Engineer: The target is an acyl carrier protein from Pseudonocardiaceae, and the site is a mostly helical surface with an adjoining loop. Our binder is a nanobody, numbered sequentially along its chain.

Target: MTARLREILVDLLDLDRELADTDGRHTVEDWNSLAHVRIVHALETEFAVRLPDWVLTADRITVAELAKLIESA

Starting nanobody: QVQLVEYGGGSVQAGGYLRLSCVASGSISSIIDVGWYRQAPGKERELVASISSSGRTSYADSVKGRFTISRDNAKNTVYLQMNSLKPEDTAVYYCAALSLSGSIREYWGQGTQVTVSS

Analyst: All the structures and binding effects here are computed rather than measured.

Engineer: The start is our working design. Its CDR2 S50 grazes target V37 and H41, and its CDR3 L100 grazes target R4, A42 and E46. Which way would S50R with L100F move binding?

Analyst: Downward, by prediction. The mutant has no reliable pose, so contacts cannot explain why.

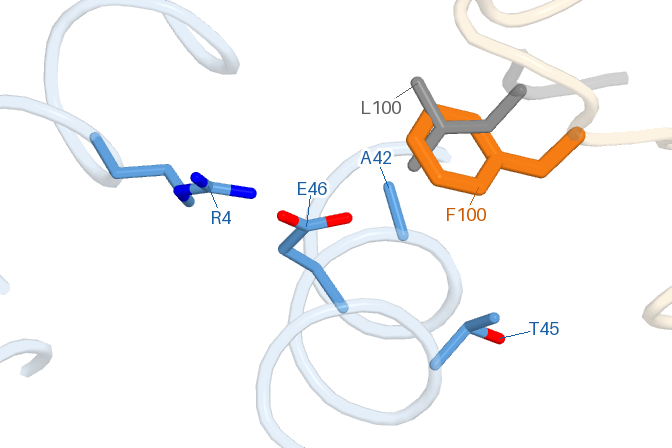
L100F near target R4, A42, T45 and E46, with the old side chain gray, the new one orange and target residues blue. Each close-up shows one of several predicted models, with close polar atoms joined by dashes; the description keeps to bonds found in a majority of the models.

Engineer: In CDR2, S58 brushes target V37. R56 salt-bridges target E44 and D53, hydrogen-bonds to the L51 backbone, and lies against L56 and like-charged R50. Should R56Y with S58T and L100F be avoided?

Analyst: Yes, predicted binding drops. The pose is uncertain, but losing both salt bridges may contribute.

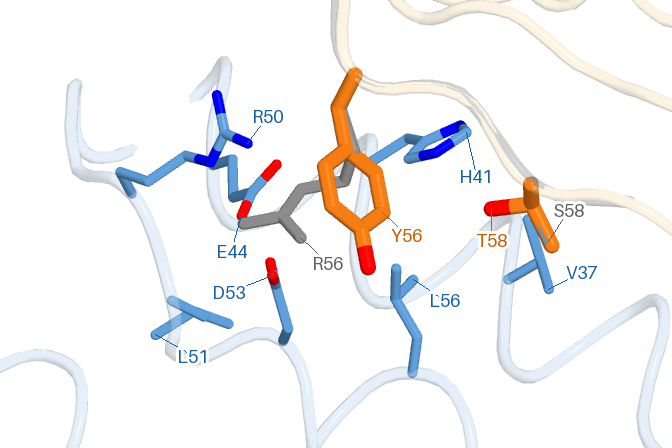
R56Y and S58T overlaid on the earlier pose, near target V37, E44 and D53.

Engineer: CDR1's D33 rests against target H41 and hydrogen-bonds to it. Would D33Q with L100M mature affinity?

Analyst: No, it erodes predicted affinity. With no dependable pose, neither edit can be singled out.

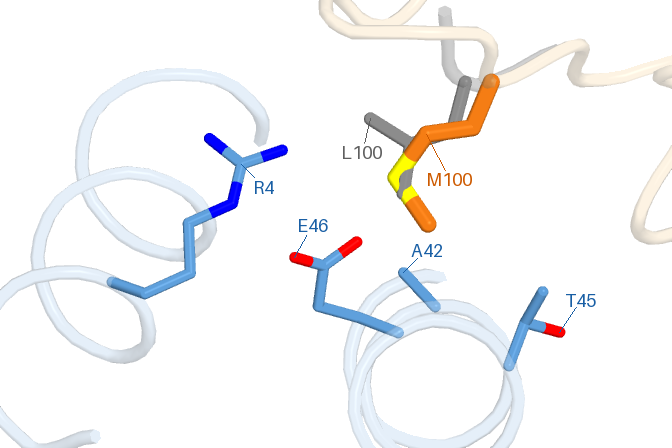
L100M near target R4, A42, T45 and E46.

Engineer: At those same positions, where would D33N with L100F take binding?

Analyst: Downward, the prediction says, without a settled pose. Asparagine keeps aspartate's shape but not its charge, though L100F could equally be responsible.

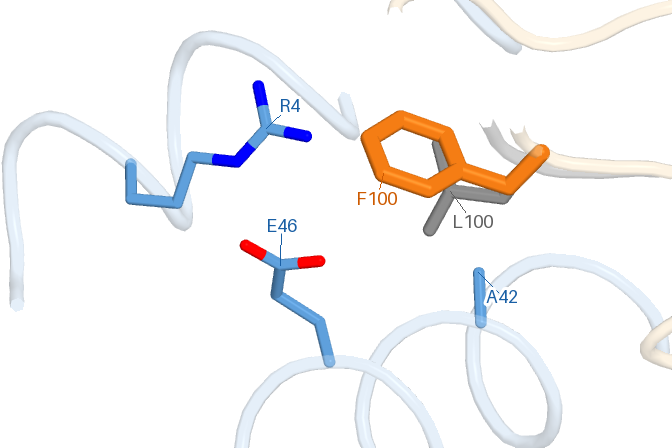
L100F overlaid on the earlier pose, near target R4, A42 and E46.

Engineer: CDR2's S54 skims target E44, while CDR3's E106 lies along target R38 and salt-bridges it. Should we avoid S54P with E106D?

Analyst: Not necessarily; it's predicted to be neutral, and the working design stays. P54 grazes target T45, and binder L98 gains contact with target L12. The shorter D106 loses the packing but keeps the bridge, suggesting that charge matters more than length.

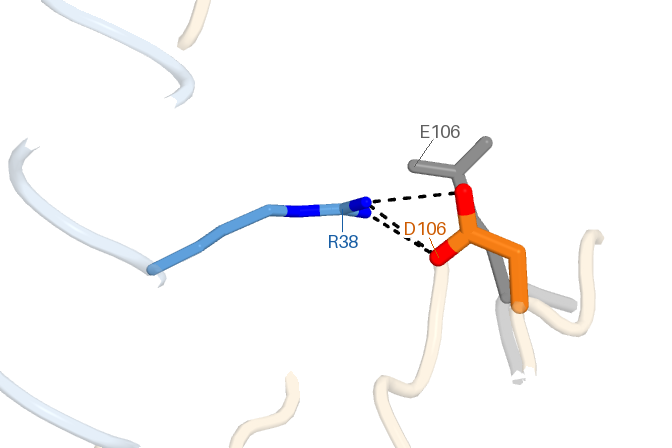
E106D beside target R38.

Engineer: Would D33T with S54K, facing target H41 and E44 respectively, count as affinity-maturing?

Analyst: No, computed affinity falls. Lysine could in principle pair with target E44, but no trustworthy pose supports that.

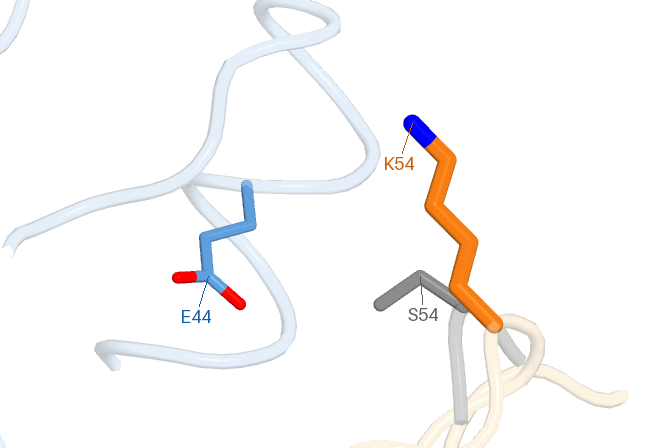
S54K overlaid on the earlier pose, near target E44.

Engineer: CDR3's S103 just reaches target D11. How would S103T with S50H and L100F shift binding?

Analyst: Downward in the prediction, with placement unresolved. Every mutant carrying L100F has lost ground, but always alongside other edits.

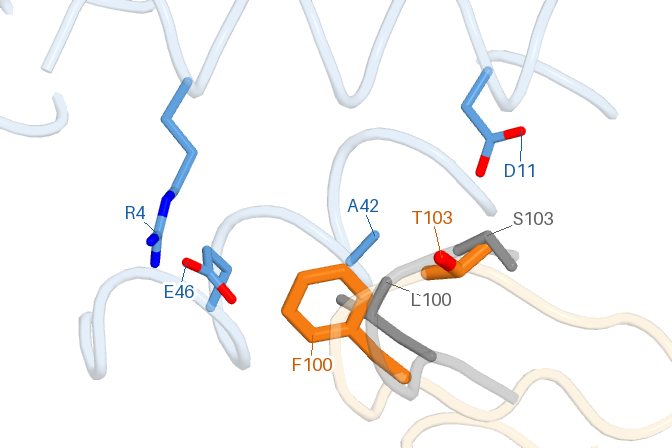
L100F and S103T near target R4, D11, A42 and E46.

Engineer: CDR3's A96 brushes target R38. Should A96V with D33N and L100G be avoided?

Analyst: Yes, modelled binding drops. The contacts are unclear, though glycine might make CDR3 too flexible.

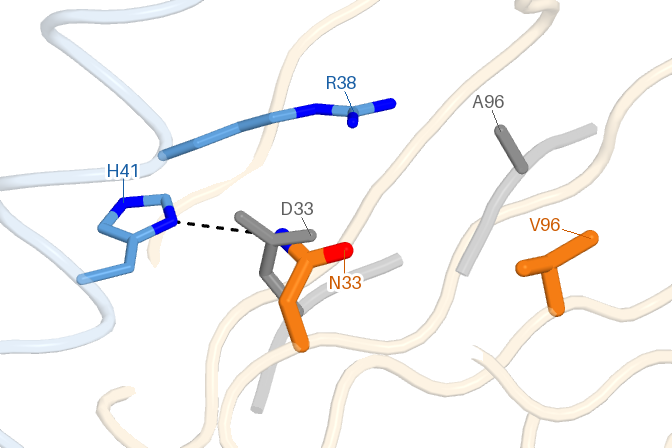
D33N and A96V near target R38 and H41.

Engineer: CDR1's I32 sits against target A42 and T45. CDR3's I104 covers target D11 and L12, its backbone hydrogen-bonding to D11. Would I32W, R56S and I104T together mature affinity?

Analyst: No, expected affinity declines, and no clear pose emerges. Serine forfeits the salt bridges and threonine offers less hydrophobic surface; either might hurt.

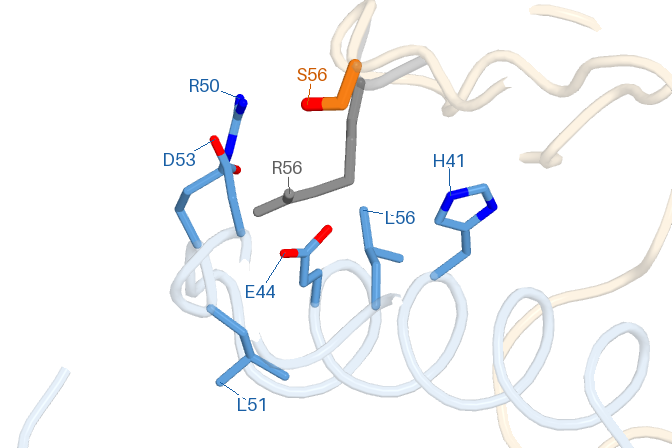
R56S overlaid on the earlier pose, near target E44, D53 and L56.

Engineer: Like E106, CDR3's L98 leans on target R38. Which way would I32V, L98F and E106R move binding?

Analyst: Downward, as computed. The pose is unreliable, but E106R plausibly turns attraction to target R38 into repulsion.

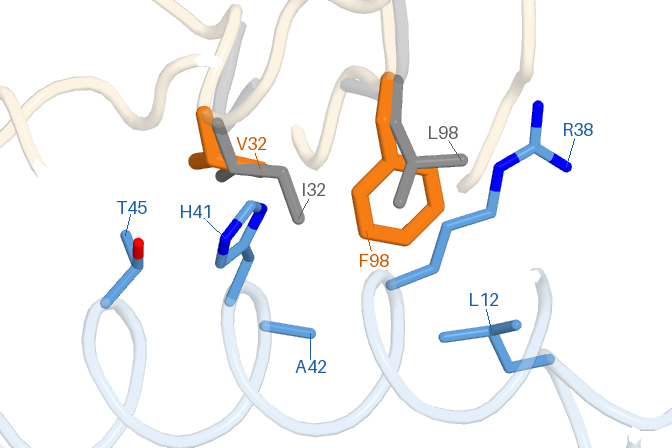
I32V and L98F overlaid on the earlier pose, near target R38, A42 and T45.

Engineer: CDR2's S52 rests on target H41, next to the patch that binder I32 covers. Should I32Y with S52G be avoided?

Analyst: No, it greatly boosts predicted binding, and this becomes the working design. Y32 spans target H41, A42 and T45, while G52 hardly meets H41. Binder S54 gains a hydrogen bond to target E44, S58 settles against target V37, and R56 trades packing on target R50 for H41. Glycine may make room for the aromatic ring to cover the helix, though neither edit is isolated.

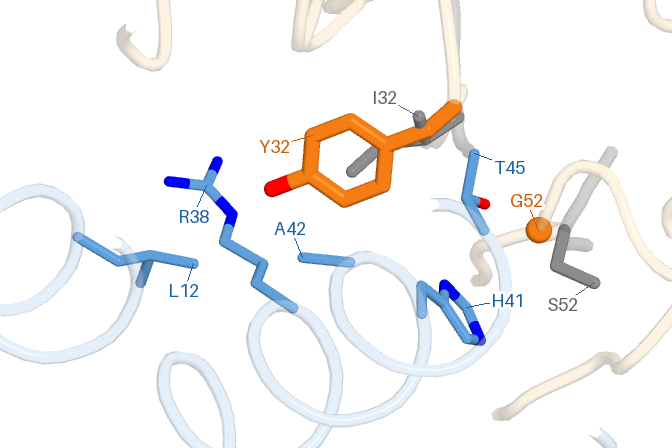
I32Y and S52G near target H41, A42 and T45.

Engineer: CDR2's I51 grazes target H41, which binder Y32 and R56 now both contact. Would Y32R, I51E and R56G mature affinity?

Analyst: No, they sharply erode predicted affinity. No pose is convincing; removing both the ring and the salt bridges is a likely cause.

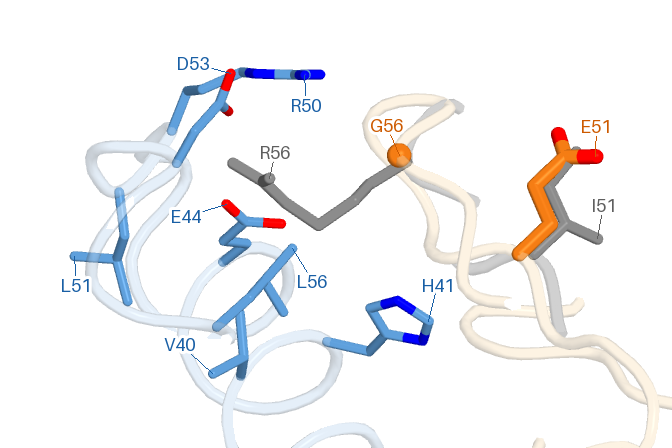
R56G and I51E overlaid on the earlier pose, near target H41, E44 and D53.

Engineer: Binder L100 now rests on target A42. Where would Y32I, R56E and L100S send binding?

Analyst: Steeply downward, by prediction. Placement is uncertain, but the ring is gone, and target E44 and D53 would probably repel glutamate.

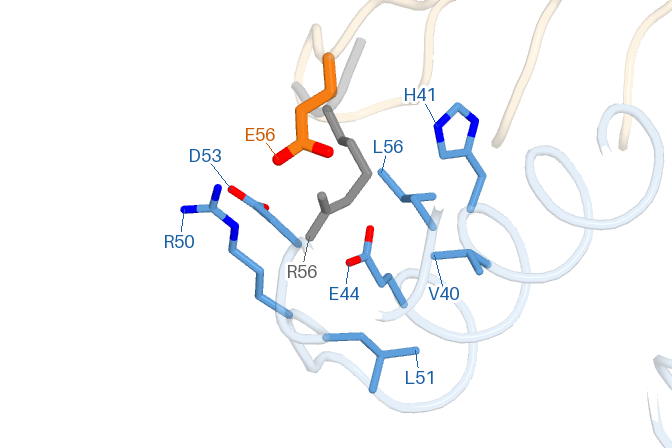
R56E near target E44, R50 and D53.

Engineer: Binder D33 bonds to target H41, which S50 and G52 only skim. Should we avoid D33E, S50T and G52D together?

Analyst: Yes, computed binding drops heavily, with no firm pose. All three residues grow, possibly crowding target H41.

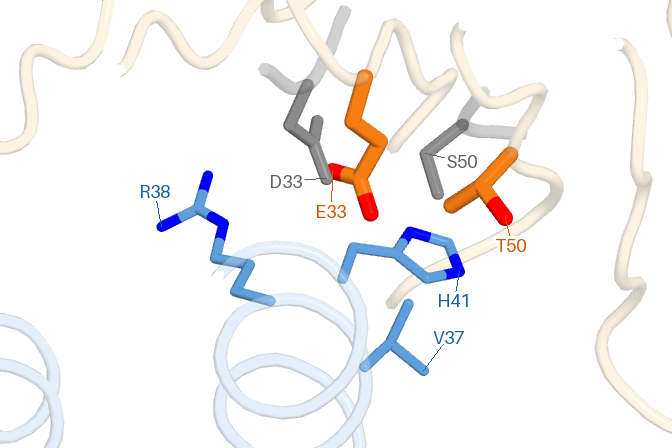
D33E and S50T near target V37, R38 and H41.

Engineer: Also around target H41, would Y32H, S50G and G52S be affinity-maturing?

Analyst: No, predicted affinity is far lower, and the pose is doubtful. Undoing the tyrosine and glycine pairing may be the reason.

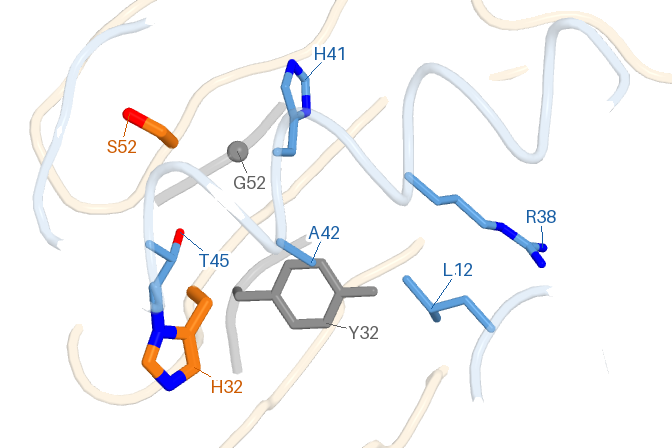
Y32H and G52S near target H41, A42 and T45.

Engineer: Binder R56 still bridges target E44 and D53, S58 contacts target V37, and S103 grazes target D11. In what direction would R56H, S58Y and S103K move binding?

Analyst: Strongly upward in the prediction, making this the working design. H56 hydrogen-bonds to target E44, R50 and D53 and rests against L56. Y58 covers target V37 and T57, and K103 salt-bridges target D11.

Elsewhere, binder Y32 bonds to the target's R38 backbone, framework L47 meets target V37, and S50 replaces D33 as hydrogen-bond partner to target H41. Histidine may suit this mixed-charge patch by keeping polar contacts without repelling target R50, but the credit cannot be divided among the edits.

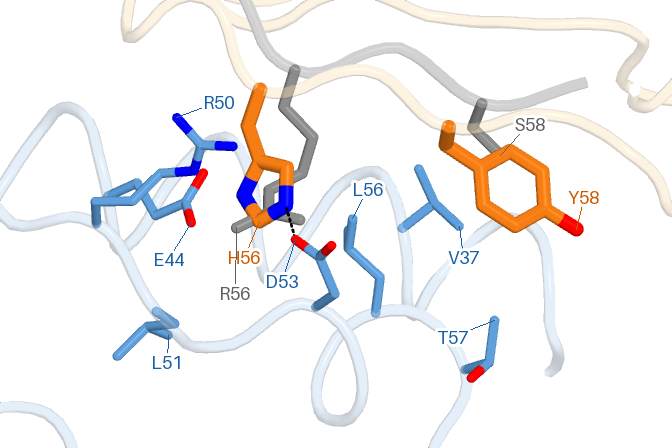
R56H and S58Y near target V37, E44, R50, D53 and T57.

Engineer: In CDR2, S53 hydrogen-bonds to target T45 and S54 to target E44. CDR3's G102 skims target R4 and D11. Should S53R, S54N and G102D be avoided?

Analyst: No, they boost predicted binding and join the working design. R53 lies against target T45 instead of bonding to it, D102 only brushes target D11, and H56 loses its bond to target R50. N54 keeps the bond to target E44 and adds one to the V49 backbone, so its longer reach may contribute.

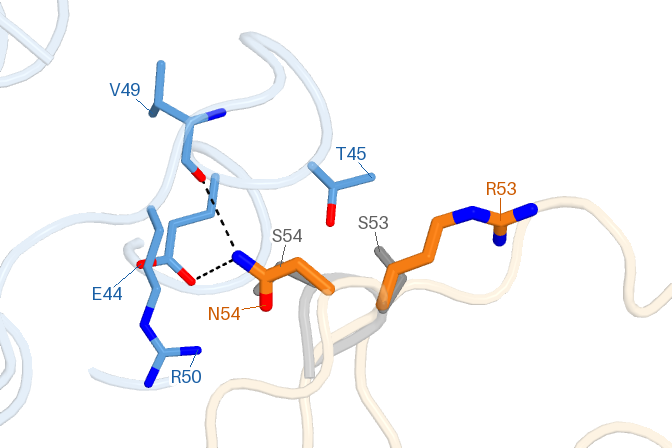
S54N and S53R near target E44, T45, V49 and R50.

Engineer: Which design is best overall?

Analyst: The one carrying I32Y, S52G, S53R, S54N, R56H, S58Y, G102D and S103K. It is predicted to bind far better than the start, with a confidently modelled interface.

Final nanobody: QVQLVEYGGGSVQAGGYLRLSCVASGSISSIYDVGWYRQAPGKERELVASIGRNGHTYYADSVKGRFTISRDNAKNTVYLQMNSLKPEDTAVYYCAALSLSDKIREYWGQGTQVTVSS

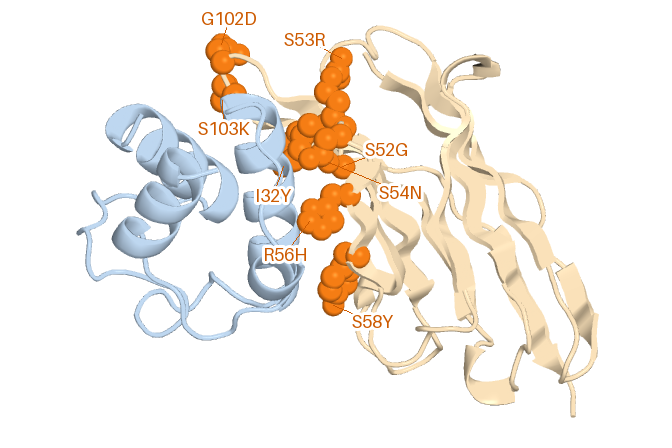
The final complex, with the target pale blue, the binder pale orange and side chains that differ from the start as orange spheres.

Engineer: What does this target want from a binder?

Analyst: The predictions favor tyrosine at binder position 32, over target H41, A42 and T45, paired with glycine at 52, and another tyrosine at 58, over target V37 and T57. They favor hydrogen-bonding side chains in CDR2: S50 for target H41, N54 for target E44 and V49, and H56 for target E44 and D53. Binder Y37, L47, L98 and I104 supply packing, while an acid at 106 pairs with target R38.

They disfavor combinations that crowd target H41, remove the binder's Y32, shrink position 56 to serine or glycine, or put an acid at 56 or a base at 106. Mutants replacing binder D33 or L100 also fare poorly, for unclear reasons. Since every mutant combines edits, these preferences for individual positions remain inferences.